# Reshaping a nanobody against Arabidopsis LURP-one-related 7

Our target was Protein LURP-one-related 7 from Arabidopsis thaliana: MADSETPYHPDPEDLRRIPVDLFASKKLPGLSSGDLGFADSSEHLVFILRKSSSSLKSLLDSSGVPLFSISRLHNGVWELHKGDVEKRKDLVLTVKRTSKRFSKTESEVSFAGESSENLVIKGVPFQKSCTIYSQDSIVAQTSLMYKLRQIYVGRSKFRLTIFPGSIDHSLVVAMVAIFLQG

The starting binder was a 122-residue nanobody: ELQLVESGGGLVQAGGSLTVSCAASGFTFDDYAMGWSRQAPGKERELVAGITSGGSTYYADTVKGRFTISRDNAKNTLYLQMNSLKPEDTAMYYCAADQFYDSSGWEYFDYWGQGTQVTVSG

Computed backbone of the complex, before any changes:
């Protein structure tokens, strides 16, 4: 556990251990122009991703309070820090691309502090495809909202499924945002 | 205002090579995912290649290994190097930009250029 305060705490009861879906969209109630929202199945905003500059993004809660800043270094490594882009605090994790073959990409997530467990992200960023692994277990996975005339009905760009576990949902969203950009 | 202007199209013999480019202006180029689509007469528009702001690429199976997408963020320019061209590659090629996770897929990019014609003979 990289942080002492998380919005998600798994419940030991099986009914409370089901996967959580978030739906990414730029067109949601209460979302400002230019932002990407992550909403629950009822279209209530949970997280907001906002561009601050060409190399900086902010992850915000549903009220617009900054949770993390996302920045890309010159060497292609991404950093996640607590706090606003203007007042960045502790480094939380880094993401580095470790493999690229045609469209398939692999990246490694390294947590700062006492955590030594790295995560692996695999997918096709351009296609909004990514799966986050903790060793043999899937932490989270995106699903592209398939578009055909008969079956595509929403404005959601992709669905993010977060499986039960100890990793904070805001960290999962940040990792996905980083991977799909780079 | 965001503008995308393609160039470099033309007539080329089968087996030949051609590079098309797309000059972008009016936006922070580094933040956009970019792509090339093509449309042949009587066919639906097809996403050929894509590249994220971080440089991850995508290729349609029909062009994989023959086409290379690249971007020069310093020059706000997107490129498509096309090698081993075939008559079925004949199409109007369109540059497209996808602002920050905006589209559910490649076919609904927010911004498009006017296209440049590539004709492969023979």
């Amino acid at each position: 556990m990289a942080d002492s305060e998380t919005p998600y705490h798994p419940d030991p009861e099986d009914l409370r251990r089901i996967p959580v879906d978030l739906f990414a969209s730029k067109k949601l109630p209460g979302l400002s122009s230019g932002d990407l929202g992550f909403a629950d199945s009822s279209e209530h905003l949970v997280f907001i991703l906002r561009k601050s500059s060409s190399s900086l993004k902010s992850l915000l809660d549903s009220s617009g309070v900054p949770l993390f800043s996302i920045s890309r270094l010159h060497n292609g490594v991404w950093e996640l820090h607590k706090g606003d882009v203007e007042k960045r605090k502790d480094l939380v994790l880094t993401v580095k691309r470790t493999s690229k073959r045609f469209s398939k990409t692999e990246s490694e997530v390294s947590f700062a502090g006492e955590s030594s467990e790295n995560l692996v992200i695999k997918g096709v960023p351009f296609q909004k495809s990514c799966t986050i692994y903790s060793q043999d277990s899937i932490v989270a996975q995106t699903s592209l909202m398939y578009k055909l005339r008969q079956i595509y009905v929403g404005r959601s760009k992709f669905r993010l499924t977060i499986f039960p576990g100890s990793i904070d949902h805001s960290l999962v969203v940040a990792m996905v945002a980083i991977f799909l950009q780079g | 205002e965001l503008q995308l202007v393609e160039s470099g199209g033309g007539l080329v013999q089968a087996g030949g090579s051609l590079t098309v480019s797309c000059a972008a202006s009016g936006f922070t180029f580094d933040d956009y995912a970019m792509g090339w689509s093509r449309q042949a007469p009587g066919k639906e528009r097809e996403l050929v290649a894509g590249i994220t702001s971080g440089g991850s690429t995508y290729y349609a199976d029909t062009v994989k290994g023959r086409f290379t997408i690249s971007r020069d963020n310093a020059k706000n320019t997107l490129y498509l190097q096309m090698n081993s061209l075939k008559p079925e590659d004949t199409a109007m090629y369109y540059c497209a930009a996808d602002q920050f996770y905006d589209s559910s897929g490649w076919e609904y990019f927010d911004y498009w250029g006017q296209g440049t014609q590539v004709t492969v003979s023979g």

The target site combined strands, loops and a helical stretch. It offered hydrophobic residues such as Leu36, Phe126 and Leu180 alongside basic ones such as Lys26, Lys57 and Lys128.

Every structure and every verdict on binding here came from computation, not experiment. At each step, a script mutated the best design so far, which we'll call the template. The first template had no reliable placement on the target. Residues are numbered sequentially along each chain, without an antibody numbering scheme.

## Step 1: p.Thr62Ser/p.Lys64Glu/p.Phe100Tyr

Two framework mutations and a tyrosine in CDR3 left predicted binding essentially unchanged. The nanobody still had no dependable pose, so we had no contacts to interpret, and the template stayed.

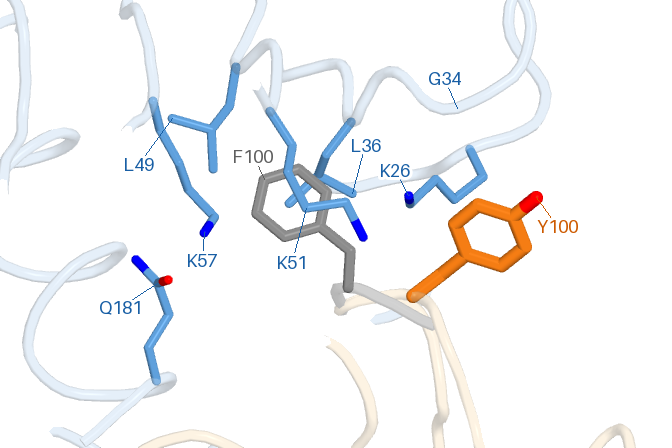
Binder p.Phe100Tyr near target Gly34, Leu36 and Lys51, with the old side chain gray, the new one orange and target residues blue. Dashes in these pictures mark polar contacts in a single prediction; some don't hold up in repeat predictions, and the text doesn't count them.

## Step 2: p.Ala33Thr/p.Phe100Tyr/p.Tyr101Phe

Exchanging the neighbouring CDR3 rings while adding threonine to CDR1 probably lowered predicted affinity. Neither design was placed firmly enough to tell us why, and nothing was kept.

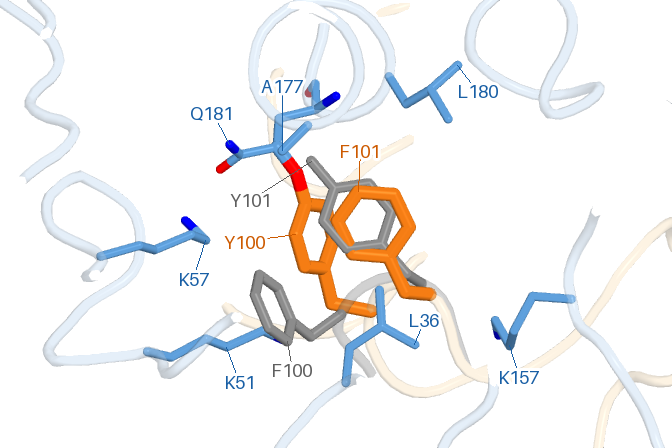
Binder p.Tyr101Phe/p.Phe100Tyr with target Leu36, Lys51 and Leu180.

## Step 3: p.Phe100Trp/p.Trp106Tyr

With a larger ring at binder position 100 and a smaller one at 106, predicted binding was about the same. The pose remained uncertain, and the starting design remained the template.

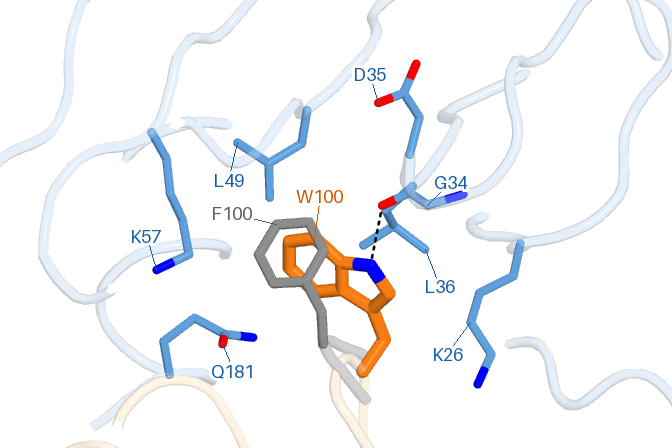
Binder p.Phe100Trp with target Lys26, Leu36 and Leu49.

## Step 4: p.Gly55Asp/p.Phe100Tyr

Pairing Asp55 in CDR2 with Tyr100 improved predicted binding, and both were carried forward. Now we had a pose to read. The tyrosine lay against target Lys26, Gly34, Asp35, Leu36 and Lys51 and hydrogen-bonded to the Gly34 backbone. An aromatic ring suits such a spot, because lysines offer long hydrocarbon stems as well as charge.

Binder Asp55 bonded to target Lys100 through its own backbone. Tyr100 had not helped in earlier combinations, which hinted at a role for the aspartate, although no salt bridge appeared to explain it.

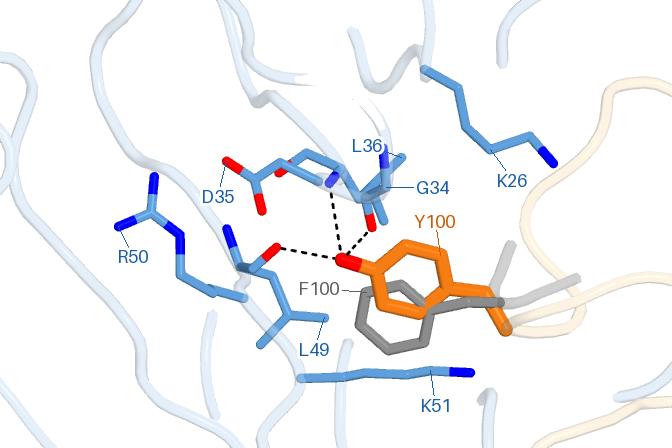
Binder p.Phe100Tyr with target Gly34, Asp35, Leu36 and Lys51.

## Step 5: p.Asp55Gly/p.Tyr101Phe

When Gly55 returned alongside Phe101, predicted affinity fell sharply. In the template, Asp55 had reached target Lys100, and Tyr101 had rested on target Phe126 and Lys128. The variant lacked a trustworthy pose, and either mutation could have been responsible.

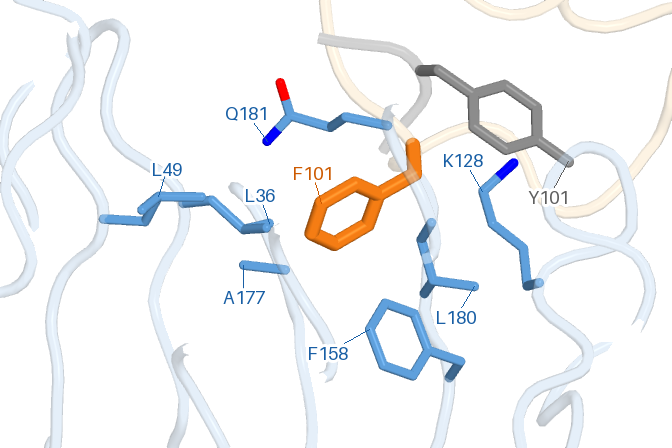
Binder p.Tyr101Phe with target Leu36, Lys128 and Phe158.

## Step 6: p.Ser53Glu/p.Tyr101Phe

The same phenylalanine, now with Glu53, was predicted to be harmless, though no better than the template, which stayed. The ring at 101 traded target Phe126 and Lys128 for a largely hydrophobic patch of Leu36, Phe158, Leu180 and Gln181. Binder position 53 exchanged a backbone hydrogen bond to target Arg72 for a salt bridge with Lys57. Gains and losses may have cancelled, and the result pointed suspicion for step 5 toward Gly55.

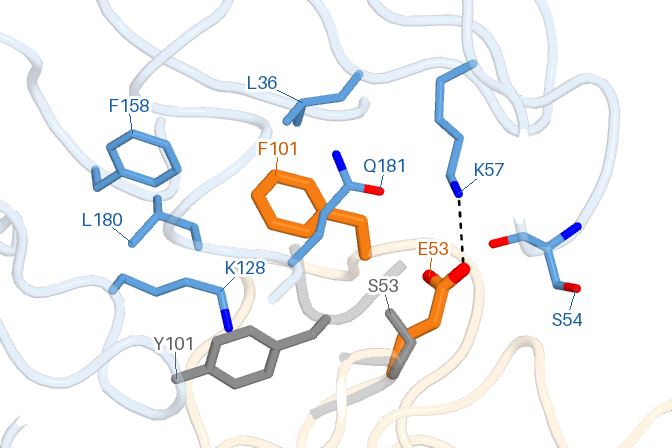
Binder p.Tyr101Phe/p.Ser53Glu with target Lys57, Phe158 and Leu180.

## Step 7: p.Asp55Gly/p.Tyr101Leu

Gly55 with Leu101 made the nanobody far less likely to bind, by the model. The template's contacts with target Lys100, Phe126 and Lys128 gave way to an uncertain placement. Once again, a loss accompanied the removal of Asp55, though the missing ring could also have mattered.

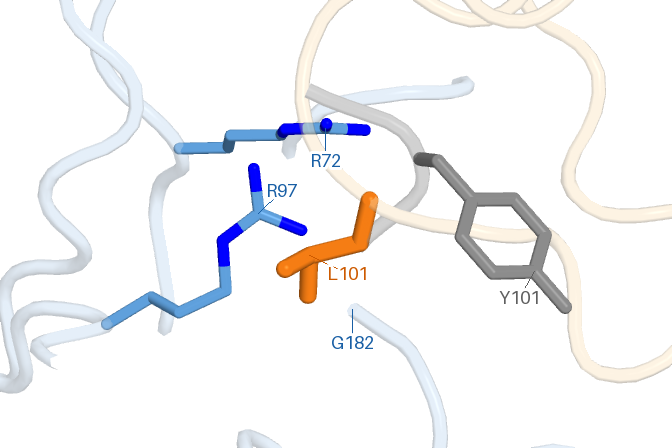
Binder p.Tyr101Leu with target Arg72, Arg97 and Gly182, the old binder superimposed on the new pose.

## Step 8: p.Asp55Gly/p.Tyr100Leu/p.Tyr101Phe

Replacing Asp55 and both tyrosines reduced predicted binding, so the step 4 template stood. Leucine has neither the ring nor the hydroxyl that Tyr100 had presented near target Gly34. Yet the drop was smaller than in step 5, and without a reliable pose, contacts could not explain that.

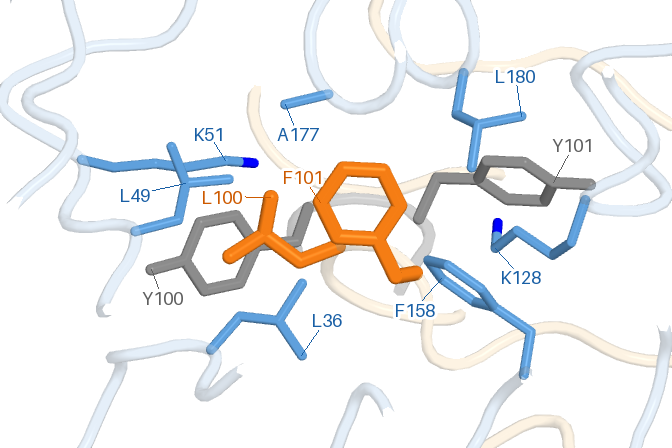
Binder p.Tyr101Phe/p.Tyr100Leu with target Leu36, Leu49 and Phe158.

## Step 9: p.Gly35Ala/p.Tyr100Trp/p.Asp102Gly

With Ala35, Trp100 and Gly102, predicted affinity rose greatly, and all three entered the template. The tryptophan kept the hydrogen bond to the target's Gly34 backbone and extended its packing to Leu49 and Lys57. Binder Ala35 met target Phe126, where glycine had made no lasting contact.

Notice that binder Asp102 gave up a salt bridge with target Lys26, leaving a glycine that only grazed Lys128. Perhaps a more flexible loop seated the larger ring better, but we could not divide the credit.

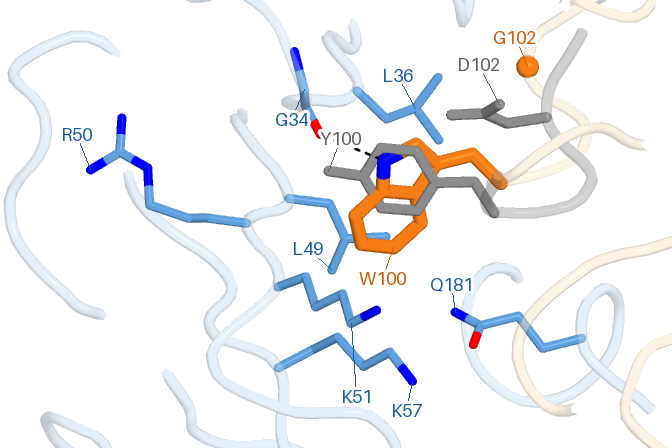
Binder p.Tyr100Trp/p.Asp102Gly with target Gly34, Leu49 and Lys57.

## Step 10: p.Thr52Leu/p.Gly54Thr/p.Tyr101Gln

Two bulkier CDR2 residues plus Gln101 were predicted to be harmful and were dropped. Leu52 touched target Pro125 and Phe126 as threonine had, Thr54 leaned on target Arg72, and the Gln101 backbone bonded to target Lys128. But the pose shifted, and binder Asp31 lost its salt bridges to target Lys51 and Lys57. That cost in another loop may have outweighed the new contacts.

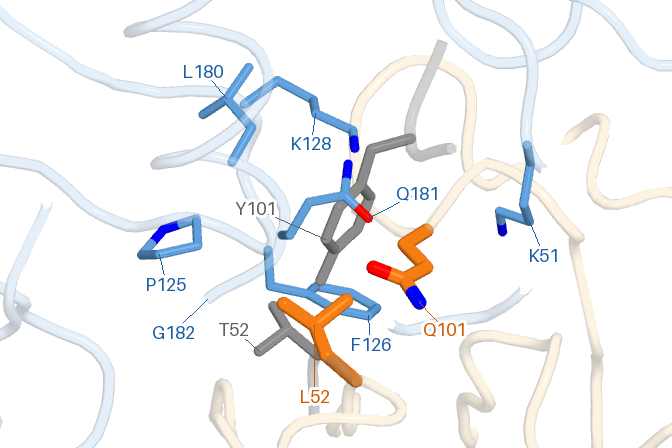
Binder p.Tyr101Gln/p.Thr52Leu with target Pro125, Phe126 and Lys128.

## Step 11: p.Ile51Phe/p.Gly54Ser/p.Ser56Tyr

Enlarging three CDR2 residues gave lower predicted affinity, leaving the template in place. The nanobody adopted a different pose, with Tyr56 against target Arg72 and Arg97 and Phe51 making no consistent contact. Ser54 lacked the main-chain hydrogen bond that Gly54 had shared with target Gln181. Both replacements of Gly54 had now come with a moved pose, suggesting that this turn preferred glycine.

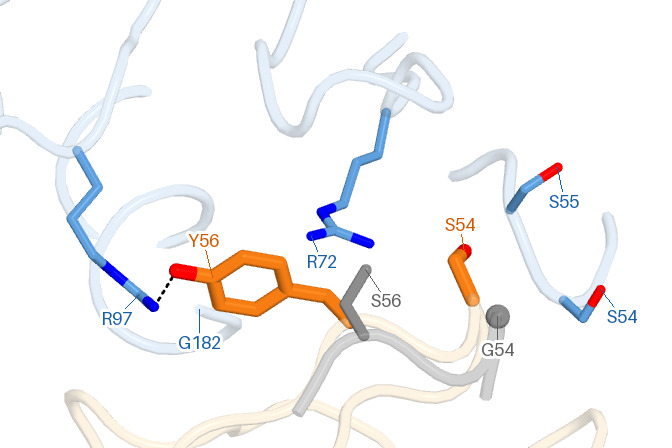
Binder p.Ser56Tyr/p.Gly54Ser with target Ser54, Arg72 and Arg97, the old binder superimposed on the new pose.

## Step 12: p.Ala35Gly/p.Asp55Gly/p.Trp100Tyr/p.Tyr101Phe

Restoring Gly35, Gly55 and Tyr100 while introducing Phe101 improved predicted binding, and this became the template. Where Tyr101 had only brushed the surface, phenylalanine nestled among target Leu36, Lys128, Phe158, Ala177, Leu180 and Gln181. Losing the hydroxyl plausibly made the ring easier to bury. Binder Tyr100 hydrogen-bonded to the target backbone at Gly34, Leu49 and Lys51.

Gly55 bonded to target Lys100 through its backbone, so aspartate was not essential. Now recall step 5: that design differed from this one only in having Asp102. In this background, then, Gly102 made a large predicted difference.

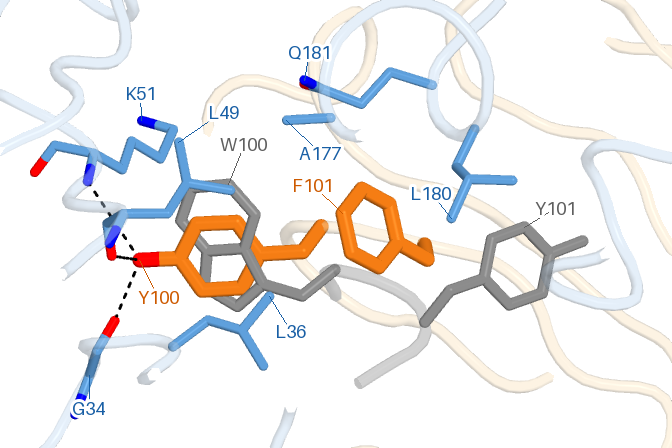
Binder p.Trp100Tyr/p.Tyr101Phe with target Gly34, Leu36, Ala177 and Leu180.

## Step 13: p.Ala33Val/p.Phe101Tyr/p.Gly102Asp

Bringing back Tyr101 and Asp102, together with Val33, sent predicted affinity steeply down. Phe101 had filled the hydrophobic patch and the Gly102 backbone had bonded to target Lys128, but now no convincing pose emerged. This fitted a preference for Gly102, although the other mutations could have contributed.

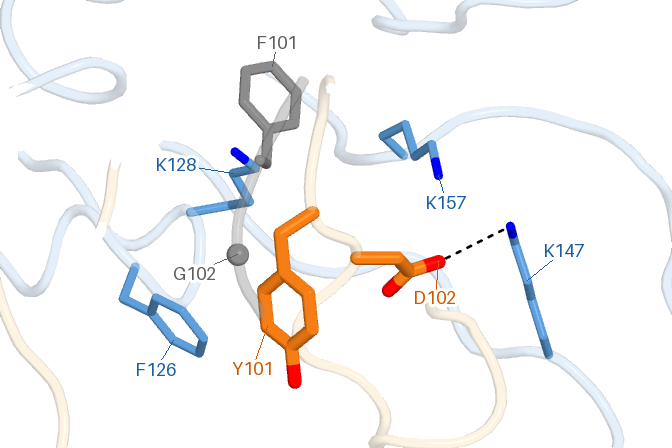
Binder p.Phe101Tyr/p.Gly102Asp with target Phe126, Lys128 and Lys147, the old binder superimposed on the new pose.

## Step 14: p.Tyr58Ile/p.Gln99Glu/p.Tyr100Lys/p.Ser103Trp

These four mutations were predicted to be very harmful, and the step 12 template stayed. All replaced interface residues: binder Tyr58 and Ser103 had engaged target Phe126, while Gln99 and Tyr100 had bonded to target Gly34. Lysine at binder position 100 may have been repelled by the target's lysines, but the pose was too uncertain to check.

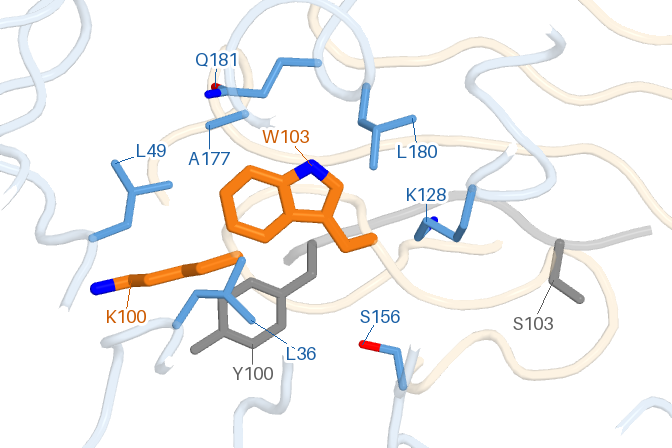
Binder p.Tyr100Lys/p.Ser103Trp with target Leu36, Leu49 and Lys128, the old binder superimposed on the new pose.

## Step 15: p.Phe27Arg/p.Ser53Glu/p.Tyr100Trp/p.Trp106Tyr

With Arg27, Glu53, Trp100 and Tyr106, the nanobody was more likely to bind, by the model, and all four were kept. Glu53 gave up serine's bond to target Arg72 but formed a salt bridge with Lys57 and still bonded to the Gln181 backbone. Trp100 spread across target Leu36, Leu49, Arg50, Lys51 and Lys57, retaining the bond to Gly34.

Binder Arg27 made no stable contact, and Tyr106 only skimmed target Lys147. Positions 53 and 100 therefore seemed the likelier contributors, though neither was tested alone.

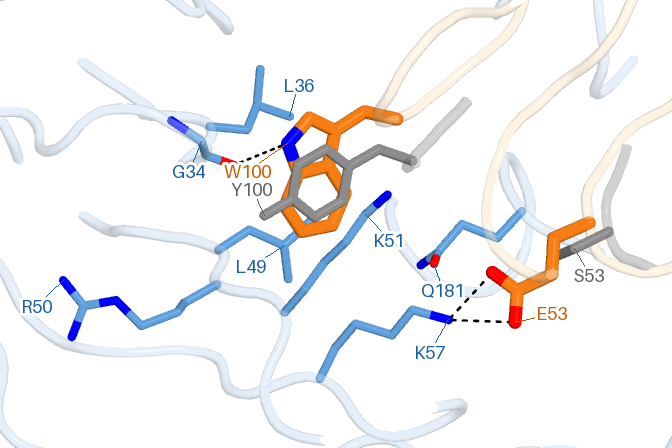
Binder p.Tyr100Trp/p.Ser53Glu with target Leu49, Lys57 and Gln181.

## Step 16: p.Tyr58His/p.Trp100Glu/p.Gly102Glu

His58 and two CDR3 glutamates greatly reduced predicted binding, and the variant was discarded. It had no reliable pose. Gone were the tyrosine against target Phe126 and Gln127, the tryptophan against target Leu36 and Leu49, and the flexible glycine. Even at a basic site, extra negative charge apparently could not make up for them.

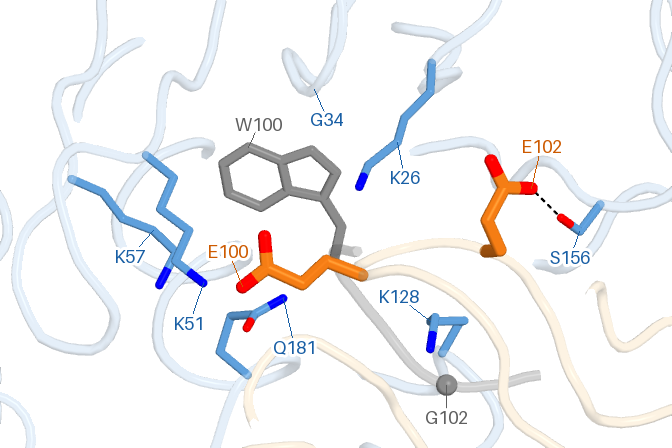
Binder p.Trp100Glu/p.Gly102Glu with target Lys26, Lys51, Lys57 and Lys128.

## What this target wants from a binder

The best design came from step 15, with predicted binding far above the start. Its net mutations were p.Phe27Arg/p.Ser53Glu/p.Phe100Trp/p.Tyr101Phe/p.Asp102Gly/p.Trp106Tyr, and its interface was modelled with confidence.

Its sequence was: ELQLVESGGGLVQAGGSLTVSCAASGRTFDDYAMGWSRQAPGKERELVAGITEGGSTYYADTVKGRFTISRDNAKNTLYLQMNSLKPEDTAMYYCAADQWFGSSGYEYFDYWGQGTQVTVSG

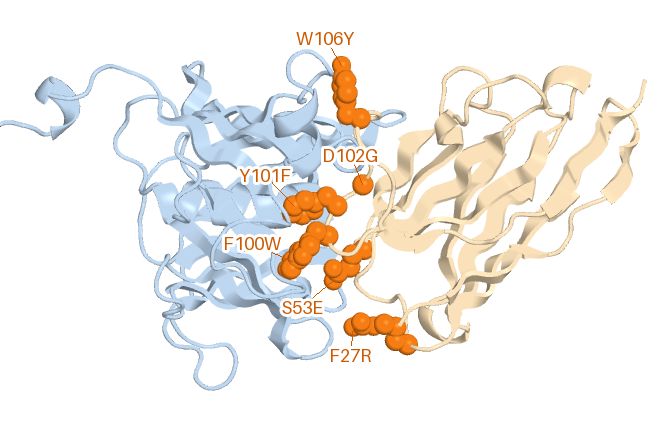
The whole final complex, with the target pale blue, the binder pale orange and side chains that differ from the start as orange spheres.

Above all, the predictions favored two aromatic residues followed by glycine in CDR3. Binder position 100 suited tryptophan or tyrosine, which could cover target Leu36 and nearby lysines while bonding to the Gly34 backbone. Position 101 suited phenylalanine, set against target Phe158 and Leu180. Position 102 suited glycine, perhaps because it let both rings settle.

Around that core, the favored design matched target lysines with acids: binder Asp31 with Lys51, Glu53 with Lys57, Asp98 and Asp110 with Lys26, and Glu107 with Lys128. Binder Leu47, Thr52, Tyr58 and Phe109 gathered around target Phe126, while the backbones of Glu53 and Gly54 held target Gln181.

The predictions disfavored combinations that put non-aromatic residues at binder positions 100 or 101, returned an acid to 102, enlarged Gly54 or replaced Tyr58. Those mutations always came with others, and as position 55 showed us, a preference on one template could vanish on another.